# Fitting a minibinder to a Spirosoma DUF6036 protein

The surface this binder covers runs from a short helix, through a largely hydrophobic loop, to the edge of a beta strand. It belongs to a DUF6036 domain-containing protein from Spirosoma.

Target sequence: MDVVATFYRANLNNPKKPMDISREDVTELFRSLNQHHVQYLLVGGMATALHGYVRATEDLDLWIRVGNENKAGLITALEENDVAGAIYLKDVPLLFGWTSVVAGKRGFTLDMGHALKAFSELDFDACYERAVDASFDGVPFKVIHLNDLITEKRATGRPKDQIDVDELTKLTKRNTDSTDETD

Starting minibinder, 69 residues: EIIQRLTEEERREAIAYFRDRNYRSSADLSSGHREFFRSDSGARIDIYDNPDNEDGDDDNYILVISPEQ

Co-folded model of the target and the binder:
Amino acid sequence: MDVVATFYRANLNNPKKPMDISREDVTELFRSLNQHHVQYLLVGGMATALHGYVRATEDLDLWIRVGNENKAGLITALEENDVAGAIYLKDVPLLFGWTSVVAGKRGFTLDMGHALKAFSELDFDACYERAVDASFDGVPFKVIHLNDLITEKRATGRPKDQIDVDELTKLTKRNTDSTDETD
Amino acid sequence: EIIQRLTEEERREAIAYFRDRNYRSSADLSSGHREFFRSDSGARIDIYDNPDNEDGDDDNYILVISPEQ
């Protein structure tokens, strides 16, 4: 049974289908980010699902490396992926906070920021070095490491994040039993 | 529409940034802590209180970037 498919069809506040990494418009965003050499990490609910604890999520959450060249590449990628008003991001730095846009031909919420609760802008490169290389349908993308994801969810402190921590920690114990010297 | 969720400090930084760039500004005459600017690229920028703020959250403000229309 696809628990992932079940979660992605549930939405209590908005009947739109949950966001799914396999959607063609989502993979096109990652293709554009790769083409323009944007350094980012996939975080949040989709990262939780990719690490093996599946739950519904409606947003794609990206931690974006600070930098003028990286921002320029990001804006170009957003323009290529149906983000109305992406050019206006030249006037408003992302450092003001988390930025939400609607991206893709079918529309999905993309959230972007330069820092997380547990990690500042200065921590990006270390987390990026630890990151997991993933792919779907031949399109690569970067995912925050499982341990860093757990650290982040502990720092946010919300009840749903504590549930995520409990389940992800079980996955860490299973992996440790099979590989014995990692982490 | 492009939305940013801001702490109080981030709000101050944003207002200072737009004023330093000499963007036009006008206070909302209704109520609350609402500011708006118009950028050189023609965007309308609104900053106001986050209506969905909860106790303990530090993102008390919303910045919205939209076309003039």
């Amino acid at each position: 049974m696809d628990v992932v498919a079940t979660f992605y069809r549930a939405n209590l506040n908005n009947p739109k289908k949950p966001m799914d990494i396999s959607r063609e418009d989502v993979t096109e965003l990652f293709r554009s980010l790769n083409q323009h050499h944007v350094q980012y990490l996939l975080v949040g609910g989709m990262a939780t699902a990719l690490h093996g604890y599946v739950r519904a999520t409606e947003d794609l959450d990206l931690w974006i490396r600070v930098g003028n060249e990286n921002k320029a590449g990001l804006i170009t990628a957003l323009e290529e992926n149906d983000v109305a008003g992406a050019i206006y991001l030249k006037d408003v730095p992302l450092l003001f906070g988390w930025t939400s846009v609607v991206a893709g031909k079918r529309g999905f919420t993309l959230d972007m920021g330069h820092a997380l609760k547990a990690f500042s802008e200065l921590d990006f490169d270390a987390c990026y070095e630890r990151a997991v290389d993933a792919s779907f349908d031949g399109v690569p993308f970067k995912v925050i490491h499982l341990n860093d994801l757990i650290t982040e969810k502990r720092a946010t402190g919300r009840p749903k994040d504590q549930i995520d921590v409990d389940e992800l920690t079980k996955l860490t114990k299973r992996n440790t039993d099979s590989t014995d010297e990692t982490d | 529409e492009i939305i940013q969720r801001l702490t109080e400090e981030e709000r101050r930084e944003a207002i200072a940034y737009f004023r330093d760039r000499n963007y036009r500004s006008s206070a909302d005459l209704s109520s609350g802590h609402r500011e708006f600017f118009r950028s050189d690229s023609g965007a309308r920028i609104d900053i106001y209180d986050n209506p969905d703020n909860e106790d303990g959250d530090d993102d008390n403000y919303i910045l919205v970037i939209s076309p003039e229309q």

The binder's first strand pairs with the backbone of target Trp98 and Ser100. Its first helix rests against target Val92, Pro93 and Phe96, while its later strands and a loop meet target Tyr88 and Asp91.

All structures and binding changes here are computed predictions, not laboratory observations. Each variant makes a few swaps in the current lead, beginning with the starting design.

## Around the target's hydrophobic loop

What verdict would you give alanine in place of Glu13 and leucine in place of Ile65? Neutral: predicted binding is about flat, and the starting design stays. Binder position 65 keeps target Val92 and trades Tyr88 for Leu89, plausibly an even exchange of hydrophobic contacts. Position 13 only grazes the target either way.

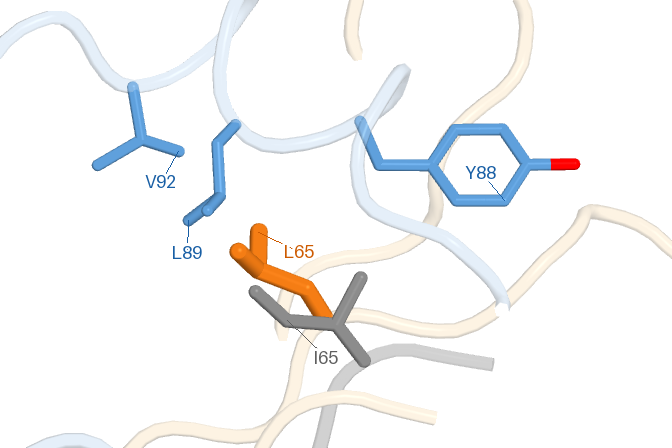
Leucine (orange) in place of binder Ile65 (gray), with target Tyr88, Leu89 and Val92 in blue. In every panel, a dashed line is a polar contact in that particular model; the discussion ignores those that don't recur across predictions.

Does affinity improve with alanine in place of Glu13, isoleucine in place of Tyr23 and proline in place of Asp40? No, predicted affinity drops, and the variant has no reliable modelled placement. Binder Tyr23 and Asp40 both lie at the fringe of target Asp91 in the current lead. Proline may distort its loop, though that is conjecture.

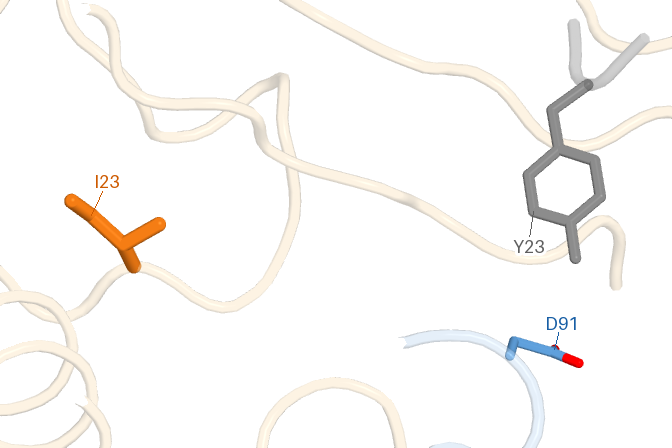
Isoleucine in place of binder Tyr23 near target Asp91, overlaid on the earlier pose.

Is a variant with valine in place of Phe18 and lysine in place of Tyr23 likely to gain or lose affinity? It is predicted to lose, and how it would sit is uncertain. Binder Phe18 normally leans on target Val92, which the shorter valine may fail to reach, but the lysine could also be responsible.

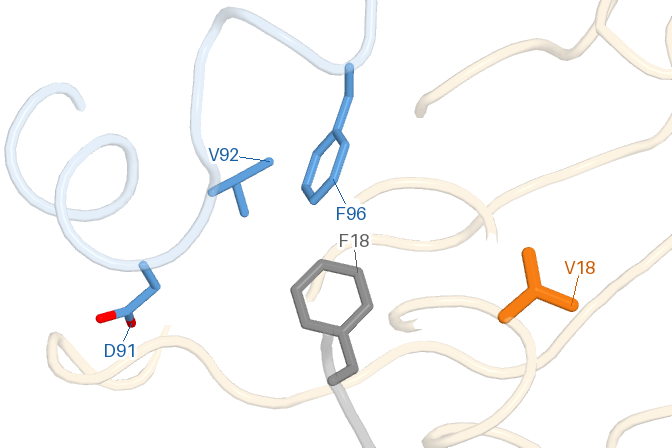
Valine in place of binder Phe18, overlaid on the earlier pose with target Asp91, Val92 and Phe96.

Do methionine in place of Arg5, phenylalanine in place of Ala14 and valine in place of Tyr17 damage the interface? Yes, binding is expected to suffer, and no convincing complex emerges. Binder Ala14 sits against target Phe96, where a ring might be crowded. Shrinking binder Tyr17 could also uncover target Pro93.

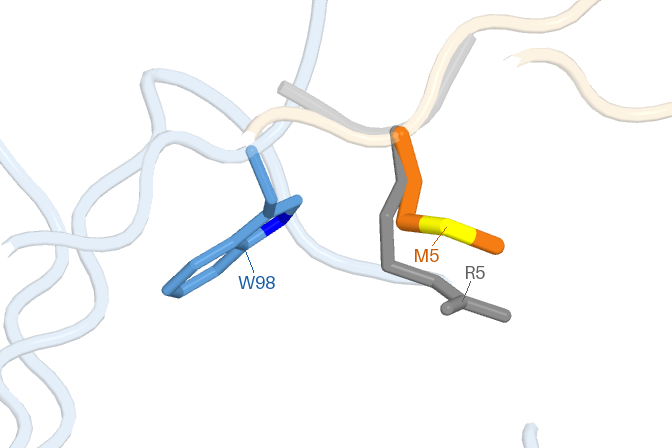
Methionine in place of binder Arg5 beside target Trp98, overlaid on the earlier pose.

## The strand edge and the target's helix

True or false: glutamate in place of Arg5, isoleucine in place of Ala43 and asparagine in place of Leu63 strengthen binding? False; modelled binding weakens, so the starting design remains the current lead. The variant's contacts cannot be trusted, but isoleucine may be too bulky where binder Ala43 meets target Tyr88, and asparagine may unsettle the binder's sheet.

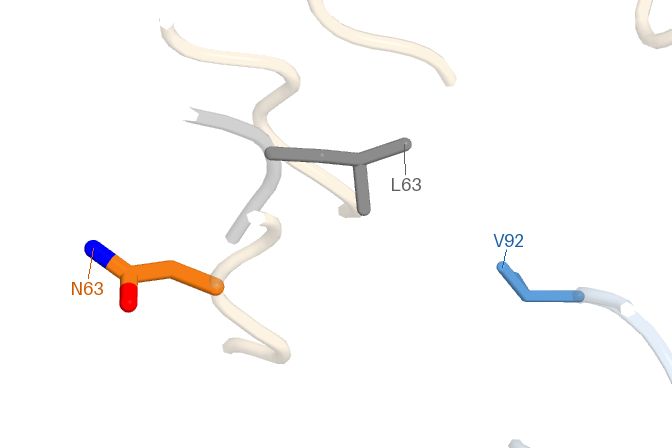
Asparagine in place of binder Leu63, overlaid on the earlier pose with target Val92.

Methionine in place of Gln4 and arginine in place of Ser41 would impair recognition: true? Not true; predicted recognition improves, and this becomes the current lead. Binder Met4 gives up glutamine's hydrogen bond to target Thr99 but stays against it and adds Phe96, a good partner for a flexible, nonpolar chain.

Binder Ser41 offers target Asp91 a hydrogen bond, whereas Arg41 forms a salt bridge with it and stretches along target Tyr88 and Lys90. The paired gains apparently outweigh any repulsion from that lysine.

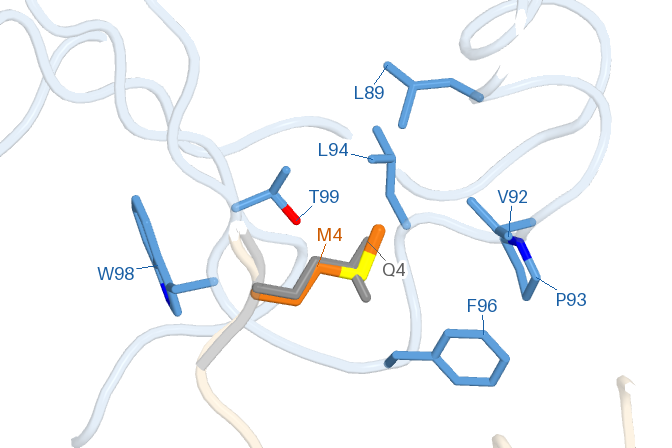
Methionine in place of binder Gln4, among target residues including Val92, Phe96 and Thr99.

How would you judge asparagine in place of Leu6 and lysine in place of Ser39? Unfavorable; computed binding goes down. Asn6 only brushes target Phe96, which leucine covers, and Lys39 loses serine's hydrogen bond to target Asp91. An opposite charge seems little use unless it can settle beside its partner.

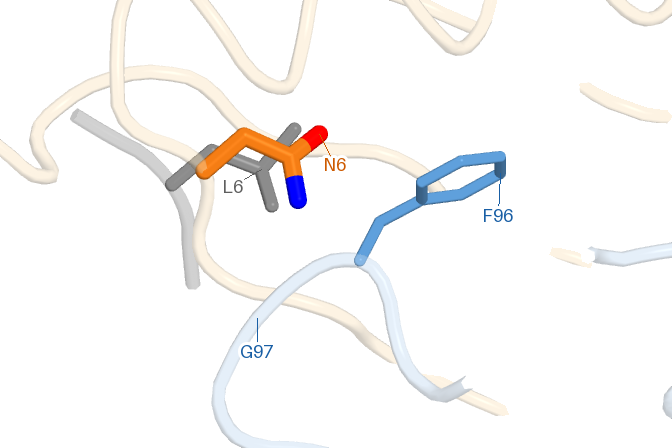
Asparagine in place of binder Leu6, with target Phe96 and Gly97.

Can you tell whether asparagine in place of Arg5, proline in place of Arg41 and lysine in place of Glu68 improve affinity? They don't: predicted affinity falls, with no dependable bound arrangement. Proline cannot reproduce arginine's salt bridge to target Asp91, which is one plausible cause.

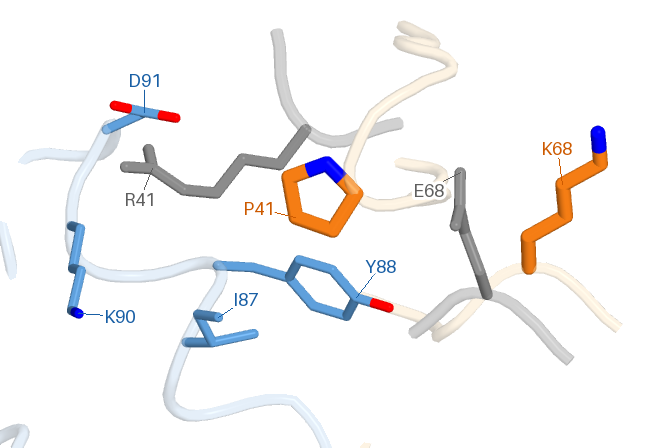
Proline in place of binder Arg41 and lysine in place of Glu68, with target Ile87, Tyr88, Lys90 and Asp91.

## The target's aromatic rings and Asp91

Would isoleucine in place of Leu6, glutamate in place of Arg24 and phenylalanine in place of Asp59 gain or lose affinity? A gain is predicted, and all three join the current lead. Binder Phe59 lies against target Trp98, whereas aspartate has no lasting contact. Ile6 keeps target Phe96, and position 24 stays off the interface. The new meeting of aromatic rings is an appealing explanation, though it is never tested alone.

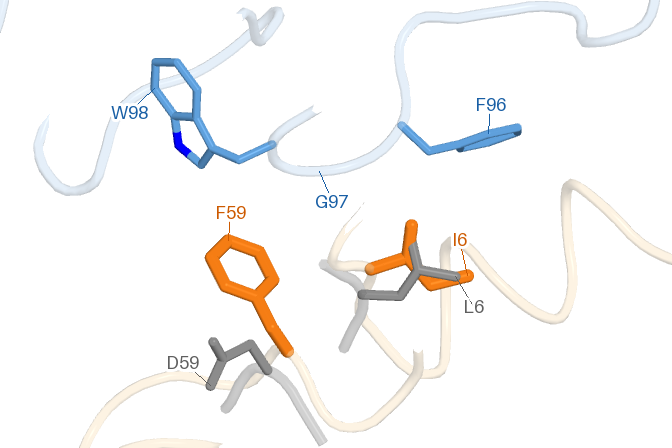
Isoleucine in place of binder Leu6 and phenylalanine in place of Asp59, with target Phe96, Gly97 and Trp98.

Is the interface harmed by asparagine in place of Met4, tryptophan in place of Glu13 and tryptophan in place of Arg41? Yes, modelled binding suffers badly. Trp41 hydrogen-bonds to target Asp91, but the salt bridge goes, as does binder Ser39's bond to that aspartate. Asn4 gains a hydrogen bond to target Thr99 and Trp13 reaches target Pro93, apparently too little compensation.

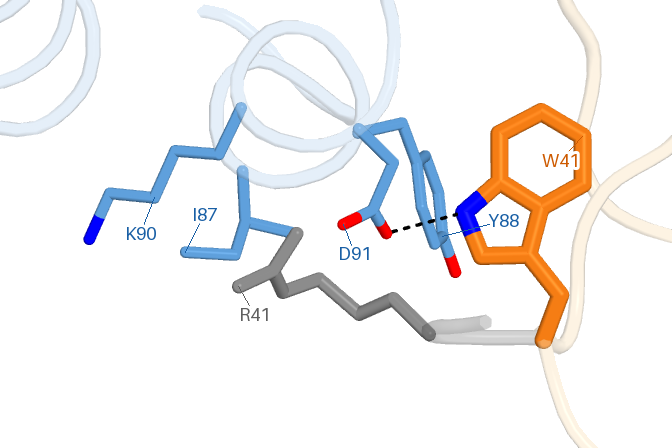
Tryptophan in place of binder Arg41, with target Ile87, Tyr88, Lys90 and Asp91.

True or false: leucine in place of Phe18 and asparagine in place of Ser39 tighten binding? False; predicted binding gets weaker. Binder position 18 shifts from target Val92 to Asp91, a poorer match for a hydrocarbon, while Asn39 loses serine's hydrogen bond to Asp91. Either change could matter.

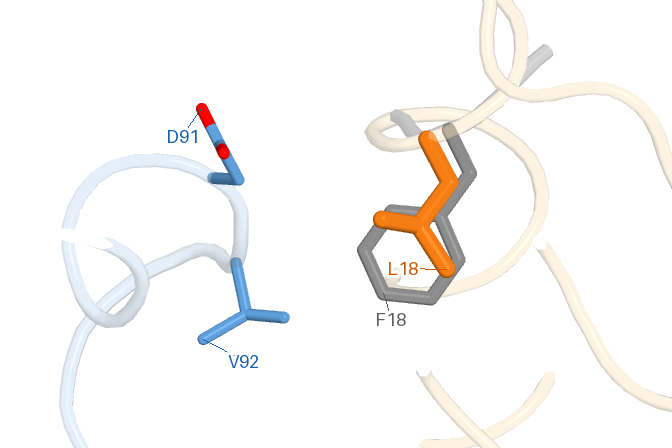
Leucine in place of binder Phe18 near target Asp91 and Val92, with the old binder overlaid on the new pose.

## The rim of the interface

Is it true that proline in place of Glu1, isoleucine in place of Leu63 and glutamate in place of Pro67 would impair recognition? No, computed recognition improves, making this the current lead. The contacts don't explain why. Pro1 remains peripheral, Ile63 just reaches target Phe96, and Glu67 rests on target Tyr88 as proline does.

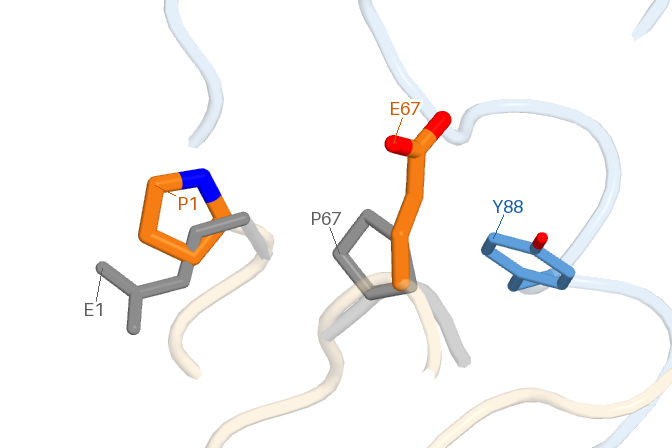
Proline in place of binder Glu1 and glutamate in place of Pro67, with target Tyr88.

What is your verdict on leucine in place of Ile15 and tryptophan in place of Tyr23? Favorable; predicted binding rises, and both swaps carry forward. Binder position 23 exchanges a hydrogen bond to the backbone of target Asp91 for close packing against that residue. The broader ring may cover it better, although position 15, which has no stable target contact, could help through the fold.

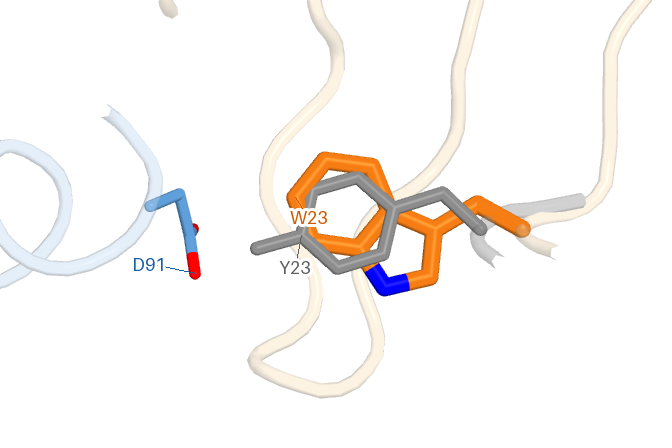
Tryptophan in place of binder Tyr23, beside target Asp91.

## The binder's first strand and its surroundings

Does affinity rise with serine in place of Met4, glutamate in place of Arg41 and valine in place of Ile63? No, predicted affinity drops sharply. Glu41 puts a negative charge beside target Asp91, presumably turning attraction into repulsion. Ser4 hydrogen-bonds to target Thr99 but loses methionine's hold on Val92 and Phe96, and binder Val63 slips out of reach of the target.

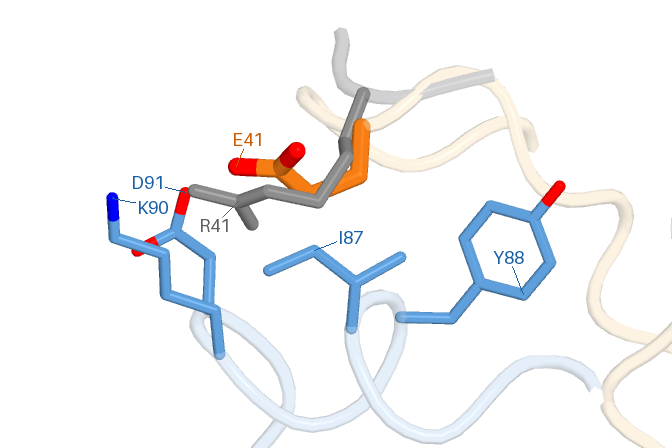
Glutamate in place of binder Arg41 near target Tyr88, Lys90 and Asp91, with the old binder overlaid on the new pose.

Should we expect a gain or a loss from aspartate in place of Glu8 and tyrosine in place of Phe36? A loss of affinity is predicted. Neither position holds the target before or after, so the effect is probably indirect: binder Glu13 loses its packing with target Phe96, as does binder Tyr17 with target Val92.

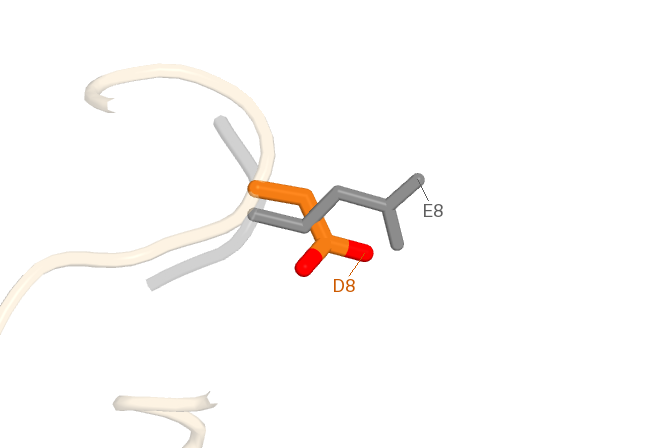
Aspartate in place of binder Glu8, with no target residue near enough to show.

Would glutamine in place of Ile3 and leucine in place of Met4 damage the interface? Yes, predicted binding suffers heavily. Gln3 preserves the backbone bond to target Ser100, while Leu4 keeps target Phe96 and Thr99 but misses Val92. Leucine may lack methionine's reach, and losing the strand-favoring isoleucine may add to the cost.

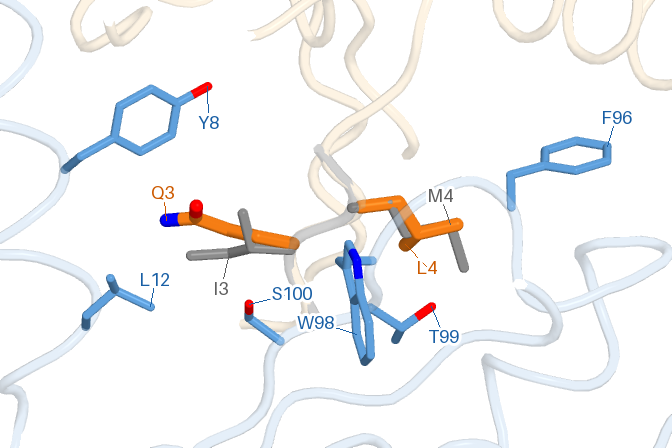
Leucine in place of binder Met4 and glutamine in place of Ile3 near target Phe96, Thr99 and Ser100, with the old binder overlaid on the new pose.

## What this surface wants

The best design is the variant that adds Leu15 and Trp23. It also carries Pro1, Met4, Ile6, Glu24, Arg41, Phe59, Ile63 and Glu67, and is predicted to bind far better than the start, with a confidently modelled interface.

Final sequence: PIIMRITEEERREALAYFRDRNWESSADLSSGHREFFRSDRGARIDIYDNPDNEDGDDFNYIIVISEEQ

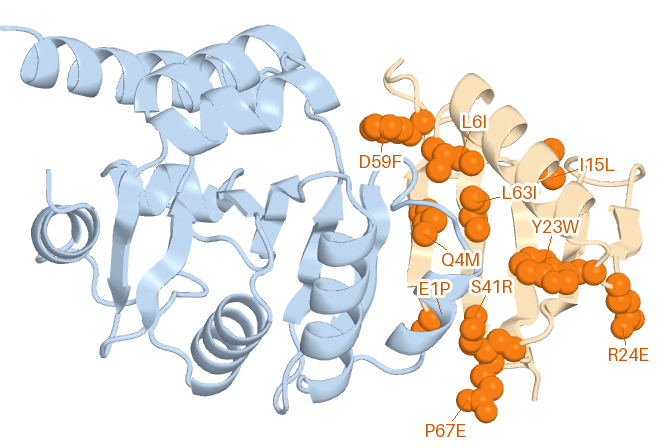
The final complex, with the target pale blue, the binder pale orange and the changed side chains as orange spheres.

The predictions favor a binder strand that pairs with the target through the backbone at positions 3 and 5, backed by nonpolar cover for target Val92 and Phe96. That means a long, flexible methionine at binder position 4, a branched hydrophobe at 6 and aromatic rings at 17 and 18. Another ring, at 59, can meet target Trp98.

Around target Asp91, they favor a positive arginine at binder position 41, a small hydrogen-bonding serine at 39 and a broad tryptophan at 23. Small alanines at 14 and 43 appear to suit the close approaches to target Phe96 and Tyr88.

Because the swaps always come in groups, these preferences are inferences. The predictions argue most strongly against giving up binder Met4, which is replaced in every severe loss, or Arg41, whose replacement always accompanies a decline. They also discourage enlarging Ser39 or setting an acidic side chain against target Asp91.